Designing a minibinder against an anti-phage deoxyguanosine triphosphatase

The target is an anti-phage deoxyguanosine triphosphatase from Gammaproteobacteria.

Target sequence: MTHCKENTWYERQGYNTTRPNEIRSEYERDLSRLIHSSAFRRLQSKTQVLGLGESDFYRTRLTHSMEVAQIGGGILSQLSKRDTDEGGKFLPDPSLMQAICLAHDIGHPPFGHGGEVALNYCMRSYGGFEGNGQTLRILSKLDKYTETNGLDPTRRLILGVLKYPASYSEVVNERAYSQLQPRSNEWLFKSSEFKPPKCYLDSEENIVRFALQPFDSDDVKLFKTVKTTALNKHKETIYKALDTTIMDLADEISYSLHDLEDAISLKMIDKKCGRSTSRTNPIYLQLANATRLI

Starting binder: MSFEEFLEKILSMDDEELDEFMEEFAERHEDLFLEMEPEDNLVFIVFMLLRDGYSKEQIREMLEGAPVEEVFEILEKRR

Co-folded model of the target and the binder:
């Protein structure tokens, strides 16, 4: 029995405003809305990392997002050719993959990792700030394409950009901020050691509920699992949806300049766990099942 | 609200006033950070860090590569 028909993934929170005689798929409409949005165009003006090395490679977040979309499309094409079993059935539409990749950075603040850490710290008592959570907020709420529902994205686009399926309140650990306090005897700033809480923001709980609505409550609870990593660090999510993992891998490849074959080799290790008679890779199977149930 | 109006308001507030304002503001003006220019974002960040007791040296380390000296001058002129 199927709870999640294909049109379930096309649903939008703001009620469908499809034009008469529209021939584009809902995902093609998502992509078109995103590309024409002011939020996407503002990526050209956002300052990349001002530290050495990284700013030279990615001068704007726009160029970066376009590279991630190209790489993500390549990964998707490769997966479609190699995997014709249950995993292959759940691969995203190409236009959807493009939209997810192009959108992934629209909420990130300027001035690199230091800017992200600083803004998160400044907002810690005011609902938090986290770039991926802000992306979700922009897409679903703030963009002016609609009055109240941002770009009014499809359910599956929202799921794809929901990079960390836990709220700020669920992951924040006040002890993580104590070492940032200016009067701490242990204050020693090393930006690579301070990771903001990776999450969506509490104000976006409704859109997350919409994205996850097709799953039963036990699957949602599992998907939103957080773990404690250290006493002085924020909690972390464990799981990502399939579409999100493809975008995340494309982002890693774009950032680190690894060639595609090296990145595929890393995924081949994960695929080997899924094909091996000695074990199954439960993370990949759980992500595929979460996406499928959508 | 313009960033200039926002900055003038928060510069005049004590800690309790700022905390109450920021809670309400963040809920009602979620788009501030979307529409702020990068320079305005930097001014906000530096102001909040100074308010929290960070030294200029700590801020320089945290925001390495950003033009924080220009921001320090802006904030000193306004108090």
């Amino acid at each position: 029995m199927t709870h999640c028909k294909e049109n379930t993934w096309y649903e939008r929170q703001g009620y469908n405003t499809t034009r008469p005689n529209e021939i584009r798929s809902e995902y093609e409409r998502d992509l078109s809305r995103l590309i024409h949005s002011s939020a996407f165009r503002r990526l050209q003006s956002k300052t990349q990392v001002l530290g050495l090395g990284e700013s030279d490679f990615y001068r704007t977040r726009l160029t970066h997002s376009m590279e991630v979309a190209q790489i993500g499309g390549g990964i998707l094409s490769q997966l479609s050719k190699r995997d014709t079993d249950e995993g292959g059935k759940f691969l995203p539409d190409p236009s959807l993959m493009q939209a997810i990749c192009l959108a992934h950075d629209i909420g990130h603040p300027p001035f690199g990792h230091g800017g992200e850490v600083a803004l998160n710290y400044c907002m810690r008592s005011y609902g938090g700030f986290e770039g991926n959570g802000q992306t979700l907020r922009i897409l679903s709420k703030l963009d002016k394409y609609t009055e109240t529902n941002g770009l009014d994205p499809t359910r599956r686009l929202i799921l794809g950009v929901l990079k960390y399926p836990a709220s700020y309140s669920e992951v924040v650990n006040e002890r993580a901020y104590s070492q940032l306090q200016p009067r701490s005897n242990e204050w020693l700033f090393k930006s690579s050691e301070f990771k903001p809480p990776k999450c969506y923001l509490d104000s976006e709980e409704n859109i997350v509920r919409f994205a996850l609505q097709p799953f039963d409550s036990d699957d949602v609870k599992l998907f939103k699992t957080v773990k404690t990593t250290a006493l002085n660090k924020h909690k972390e999510t464990i799981y990502k949806a399939l579409d999100t993992t493809i975008m995340d891998l494309a982002d890693e490849i774009s950032y680190s300049l690894h060639d595609l074959e090296d990145a595929i080799s890393l995924k081949m290790i994960d695929k080997k766990c899924g094909r091996s008679t000695s074990r199954t890779n439960p993370i990949y199977l759980q992500l595929a099942n979460a996406t499928r149930l959508i | 609200m313009s960033f200039e109006e926002f900055l003038e308001k928060i510069l005049s507030m004590d800690d309790e006033e700022l905390d109450e304002f920021m809670e309400e503001f963040a809920e009602r003006h979620e788009d501030l950070f979307l529409e702020m220019e990068p320079e305005d974002n930097l001014v906000f960040i530096v102001f909040m860090l100074l308010r929290d007791g960070y030294s200029k040296e700590q801020i320089r380390e945290m925001l390495e590569g950003a033009p924080v000296e220009e921001v320090f001058e802006i904030l000193e002129k306004r108090r």

Every structure and every change in binding described here is a computed prediction, not a measurement.

1. What does Y54->F do to a binder loop residue that rests against target Y121, P182 and W187 and hydrogen bonds to the L180 backbone? The variant ranks about the same, so the starting design remains the parent. Phenylalanine keeps Y121 and P182 but loses W187 and the hydrogen bond, which suggests the hydroxyl is dispensable. Contacts also shift elsewhere: binder D31 gains a hydrogen bond to target Q134, while binder E30 leaves target R137, K141 and L142.

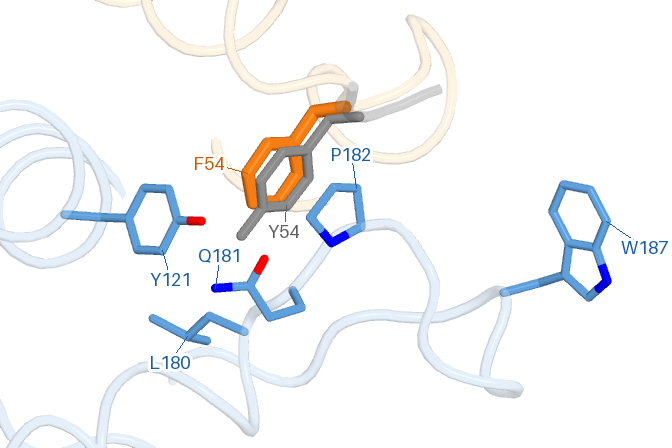
Y54->F, with the old side chain gray, the new one orange, and target Y121, L180, P182 and W187 blue. Dashes in these pictures mark polar contacts in a single prediction; a bond that most other predictions lack is treated as absent in the text.

2. Binder Q58, in helix 4, lies against target P182 and W187 and hydrogen bonds to the P182 backbone, so how does Q58->G fare? It ranks worse, and the parent stays. The variant cannot be placed reliably on the target, leaving its contacts unknown. Glycine has no side chain to offer this patch and may also loosen the helix.

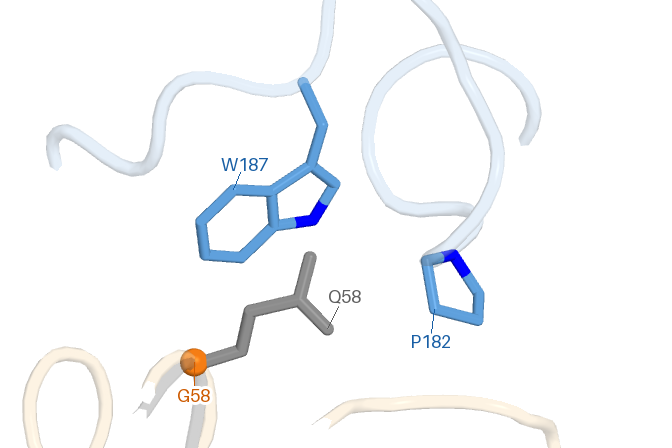
Q58->G laid onto the parent's pose, beside target P182 and W187.

3. What happens when E27->K, at a helix 2 position with no lasting target contact, joins N41->E, at a helix 3 position touching target P110? The pair is predicted to boost binding, and both mutations enter the parent. K27 still has no steady partner and E41 still touches P110, so the contacts do not explain the gain, and neither mutation can be credited alone.

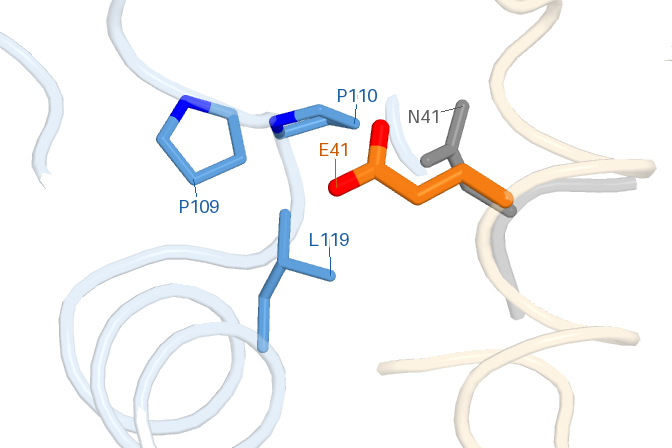
N41->E near target P109, P110 and L119.

4. How does H29->F play out in helix 2, where the histidine has no consistent partner on the target? This variant ranks worse and is set aside. The new ring reaches target F129, but binder F33 loses target M123 and binder L49 loses target Y121. The added contact may come at the expense of existing packing.

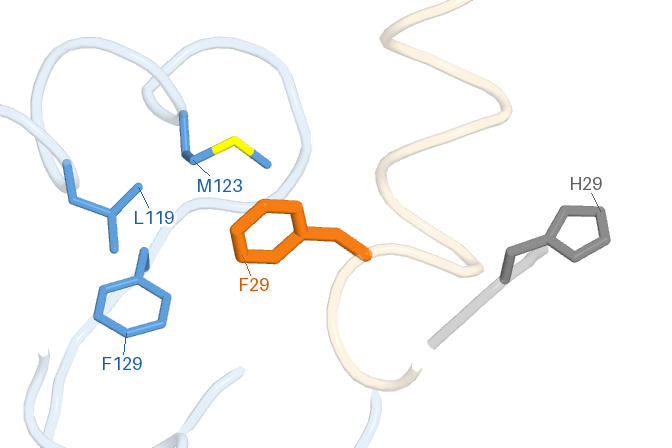
H29->F with target L119, M123 and F129, the parent laid onto the variant's pose.

5. Binder M22, in helix 2, nestles against target M123 and Y126; what follows from M22->E? Predicted binding diminishes, and methionine is retained. The binder sits differently, with E22 against target P110 and F111 and hydrogen bonded to the F111 backbone. A charged carboxylate probably suits the original, largely nonpolar patch poorly, since burying it means stripping away its water.

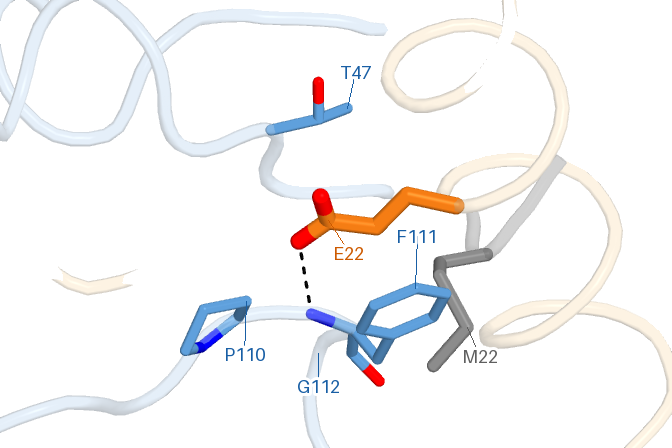
M22->E with target P110 and F111, the parent laid onto the variant's pose.

6. What about R51->V with L63->H, given that R51 in helix 3 holds no steady target contact and loop residue L63 only grazes target G114, G115 and A118? The variant ranks far worse, and neither mutation is kept. The binder adopts another pose, with V51 on target F111 and H63 on target M123. The old residues may support the binder's own shape, though the two effects cannot be separated.

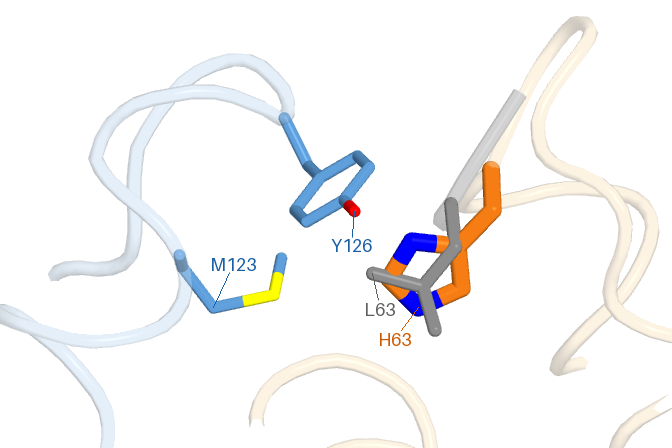
L63->H with target M123 and Y126, the parent laid onto the variant's pose.

7. Where does F33->W lead, when this helix 2 phenylalanine already sits against target L119, M123 and F129? The variant ranks far better and becomes the parent. Tryptophan keeps those partners and adds target Q134, although binder E41 loses target P110 and binder L49 loses target Y121. The larger ring probably fills this mostly hydrophobic site more completely, outweighing those losses.

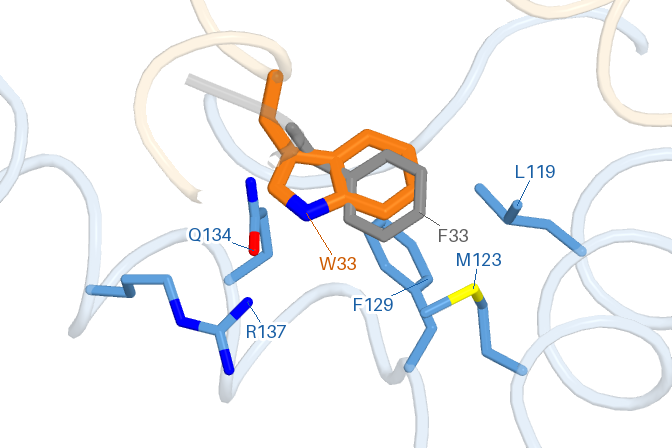
F33->W among target L119, M123, F129, Q134 and R137.

8. Binder D52, in helix 3, forms a salt bridge with target R124, so what comes of D52->P? The ranking hardly moves, and the parent keeps aspartate. Proline gives up the bridge and only brushes target P182. The bridge seems to contribute little, and proline, usually a helix breaker, may be tolerated because it falls near the end of the helix.

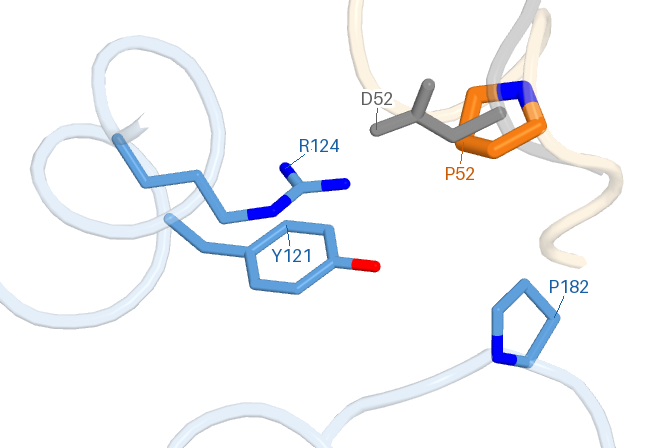
D52->P near target Y121, R124 and P182.

9. How do Q58->E and M62->I fare together in helix 4, where Q58 meets target P182 and W187, hydrogen bonding to the P182 backbone, and M62 meets target A118 and W187? They are predicted to diminish binding and are dropped. E58 still touches P182 but loses the hydrogen bond and W187, while I62 keeps only W187. Glutamate lacks glutamine's hydrogen bond donor, and isoleucine has less reach than methionine; either or both could be responsible.

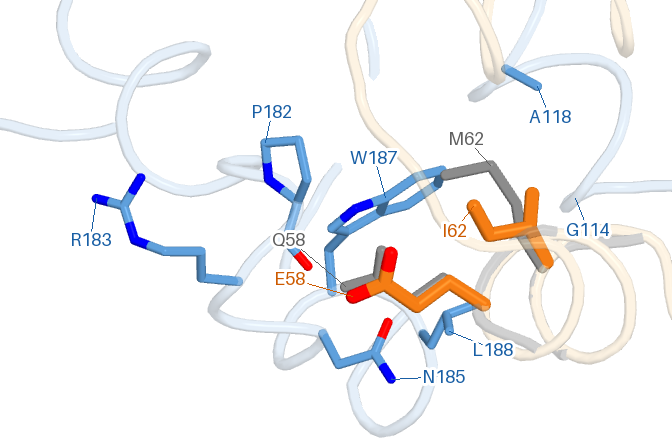
Q58->E and M62->I with target A118, P182 and W187.

10. What does the charge reversal E23->K do at a helix 2 position leaning on target Y126? It ranks better and is carried forward. Lysine leans on the same tyrosine, while binder A26 loses Y126 and binder E30 loses its packing against target R137. The contacts offer no clear explanation, though lysine's long chain and positive tip may suit an aromatic neighbor better.

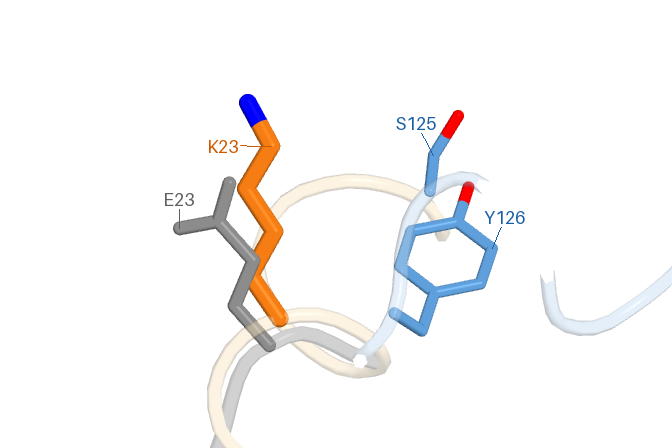
E23->K beside target S125 and Y126.

11. Binder F3, in helix 1, has no regular target contact, while E30, in helix 2, forms salt bridges with target R137 and K141, touches L142 and sits near the like-charged E204; what do F3->V and E30->A bring? Predicted binding is essentially unchanged, and the parent stands. A30 keeps only L142, binder E61 picks up target L188, and binder W33 loses target Q134. The bridges appear expendable, perhaps because repulsion from E204 disappears with them, although F3->V could mask a cost.

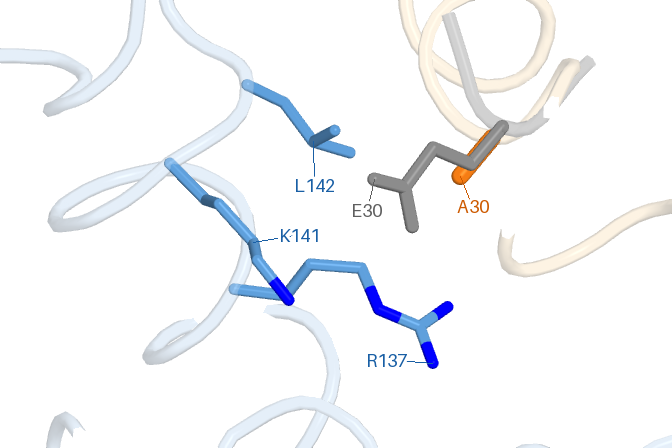
E30->A with target R137, K141 and L142.

12. And what of E30->I alone, replacing that same partner of target R137, K141 and L142? It ranks worse, so glutamate stays. Isoleucine makes only glancing contact with L142, while binder A26 regains target Y126. Since alanine also gives up the salt bridges, their loss is unlikely to be the whole reason. A branched side chain may fit this helical position less comfortably.

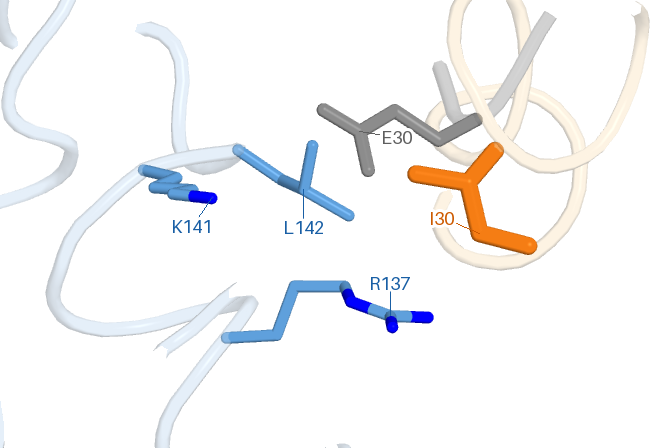
E30->I with target R137, K141 and L142.

13. What is the effect of D19->W in helix 2, where aspartate hydrogen bonds to target Y126? The variant ranks about level with the parent and is not adopted. Tryptophan finds no stable partner. Binder M22 loses target M123 and Y126, and binder K23 loses Y126, but binder A26 and K27 take up Y126 and binder H29 reaches M123. These replacement contacts may offset the losses.

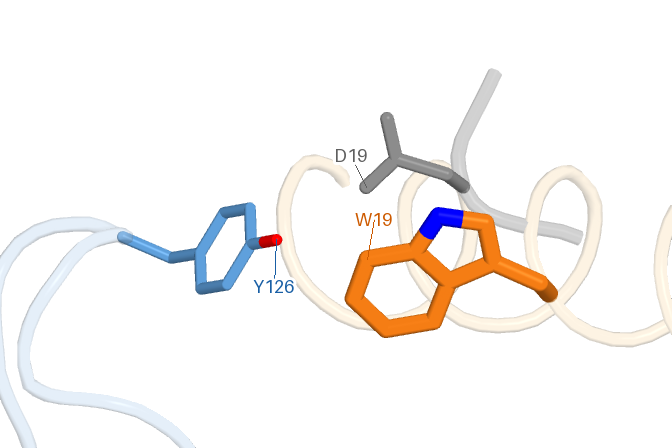
D19->W with target Y126, the parent laid onto the variant's pose.

14. Binder P67, in a loop, just skims target F111; how does P67->D turn out? It is predicted to diminish binding, and proline is kept. Aspartate makes no lasting contact, while binder E30 loses its bridge to target R137 and binder W33 loses target Q134. Proline's rigidity may help position the loop, or a charge may be unwelcome near the nonpolar F111.

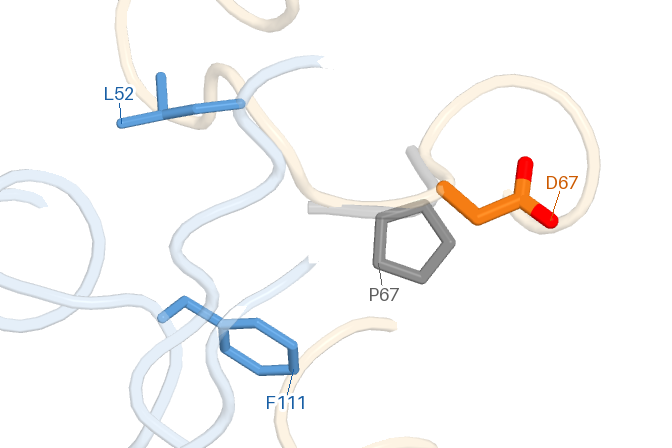
P67->D near target L52 and F111.

The best design carries E23->K, E27->K, F33->W and N41->E. It ranks far better than the start, and its interface is predicted with confidence.

Final binder: MSFEEFLEKILSMDDEELDEFMKEFAKRHEDLWLEMEPEDELVFIVFMLLRDGYSKEQIREMLEGAPVEEVFEILEKRR

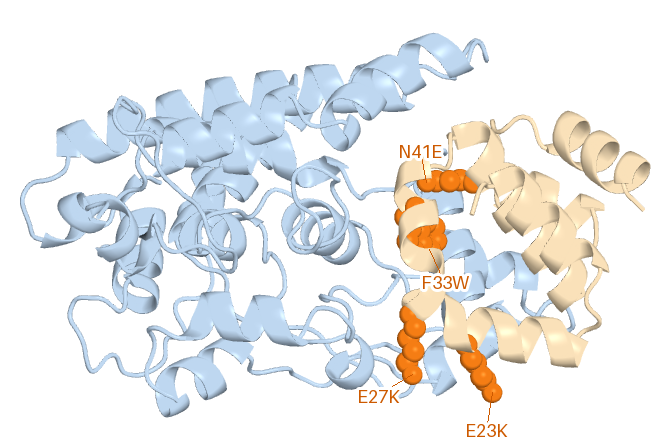
The final complex, with the target pale blue, the binder pale orange and the side chains that differ from the start as orange spheres.

The predictions favor a hydrophobic center built on binder helices 2 and 3. The clearest preference is tryptophan at 33, against target L119, M123, F129 and Q134, with a nonpolar side chain such as methionine at 22, against target M123 and Y126. Binder F44, I45, M48 and L49 extend this surface over target L119, C122 and M123, though no variant tests them.

Around that center, the predictions favor lysine at 23, the pair K27 and E41, and glutamine at 58 with methionine at 62 to cover target P182, W187 and A118. The binder's Y54 hydroxyl, D19 hydrogen bond and D52 salt bridge appear negotiable. The mutations to avoid are glutamate at 22, phenylalanine at 29, isoleucine at 30, glycine at 58 and aspartate at 67, along with the pairs V51 with H63 and E58 with I62.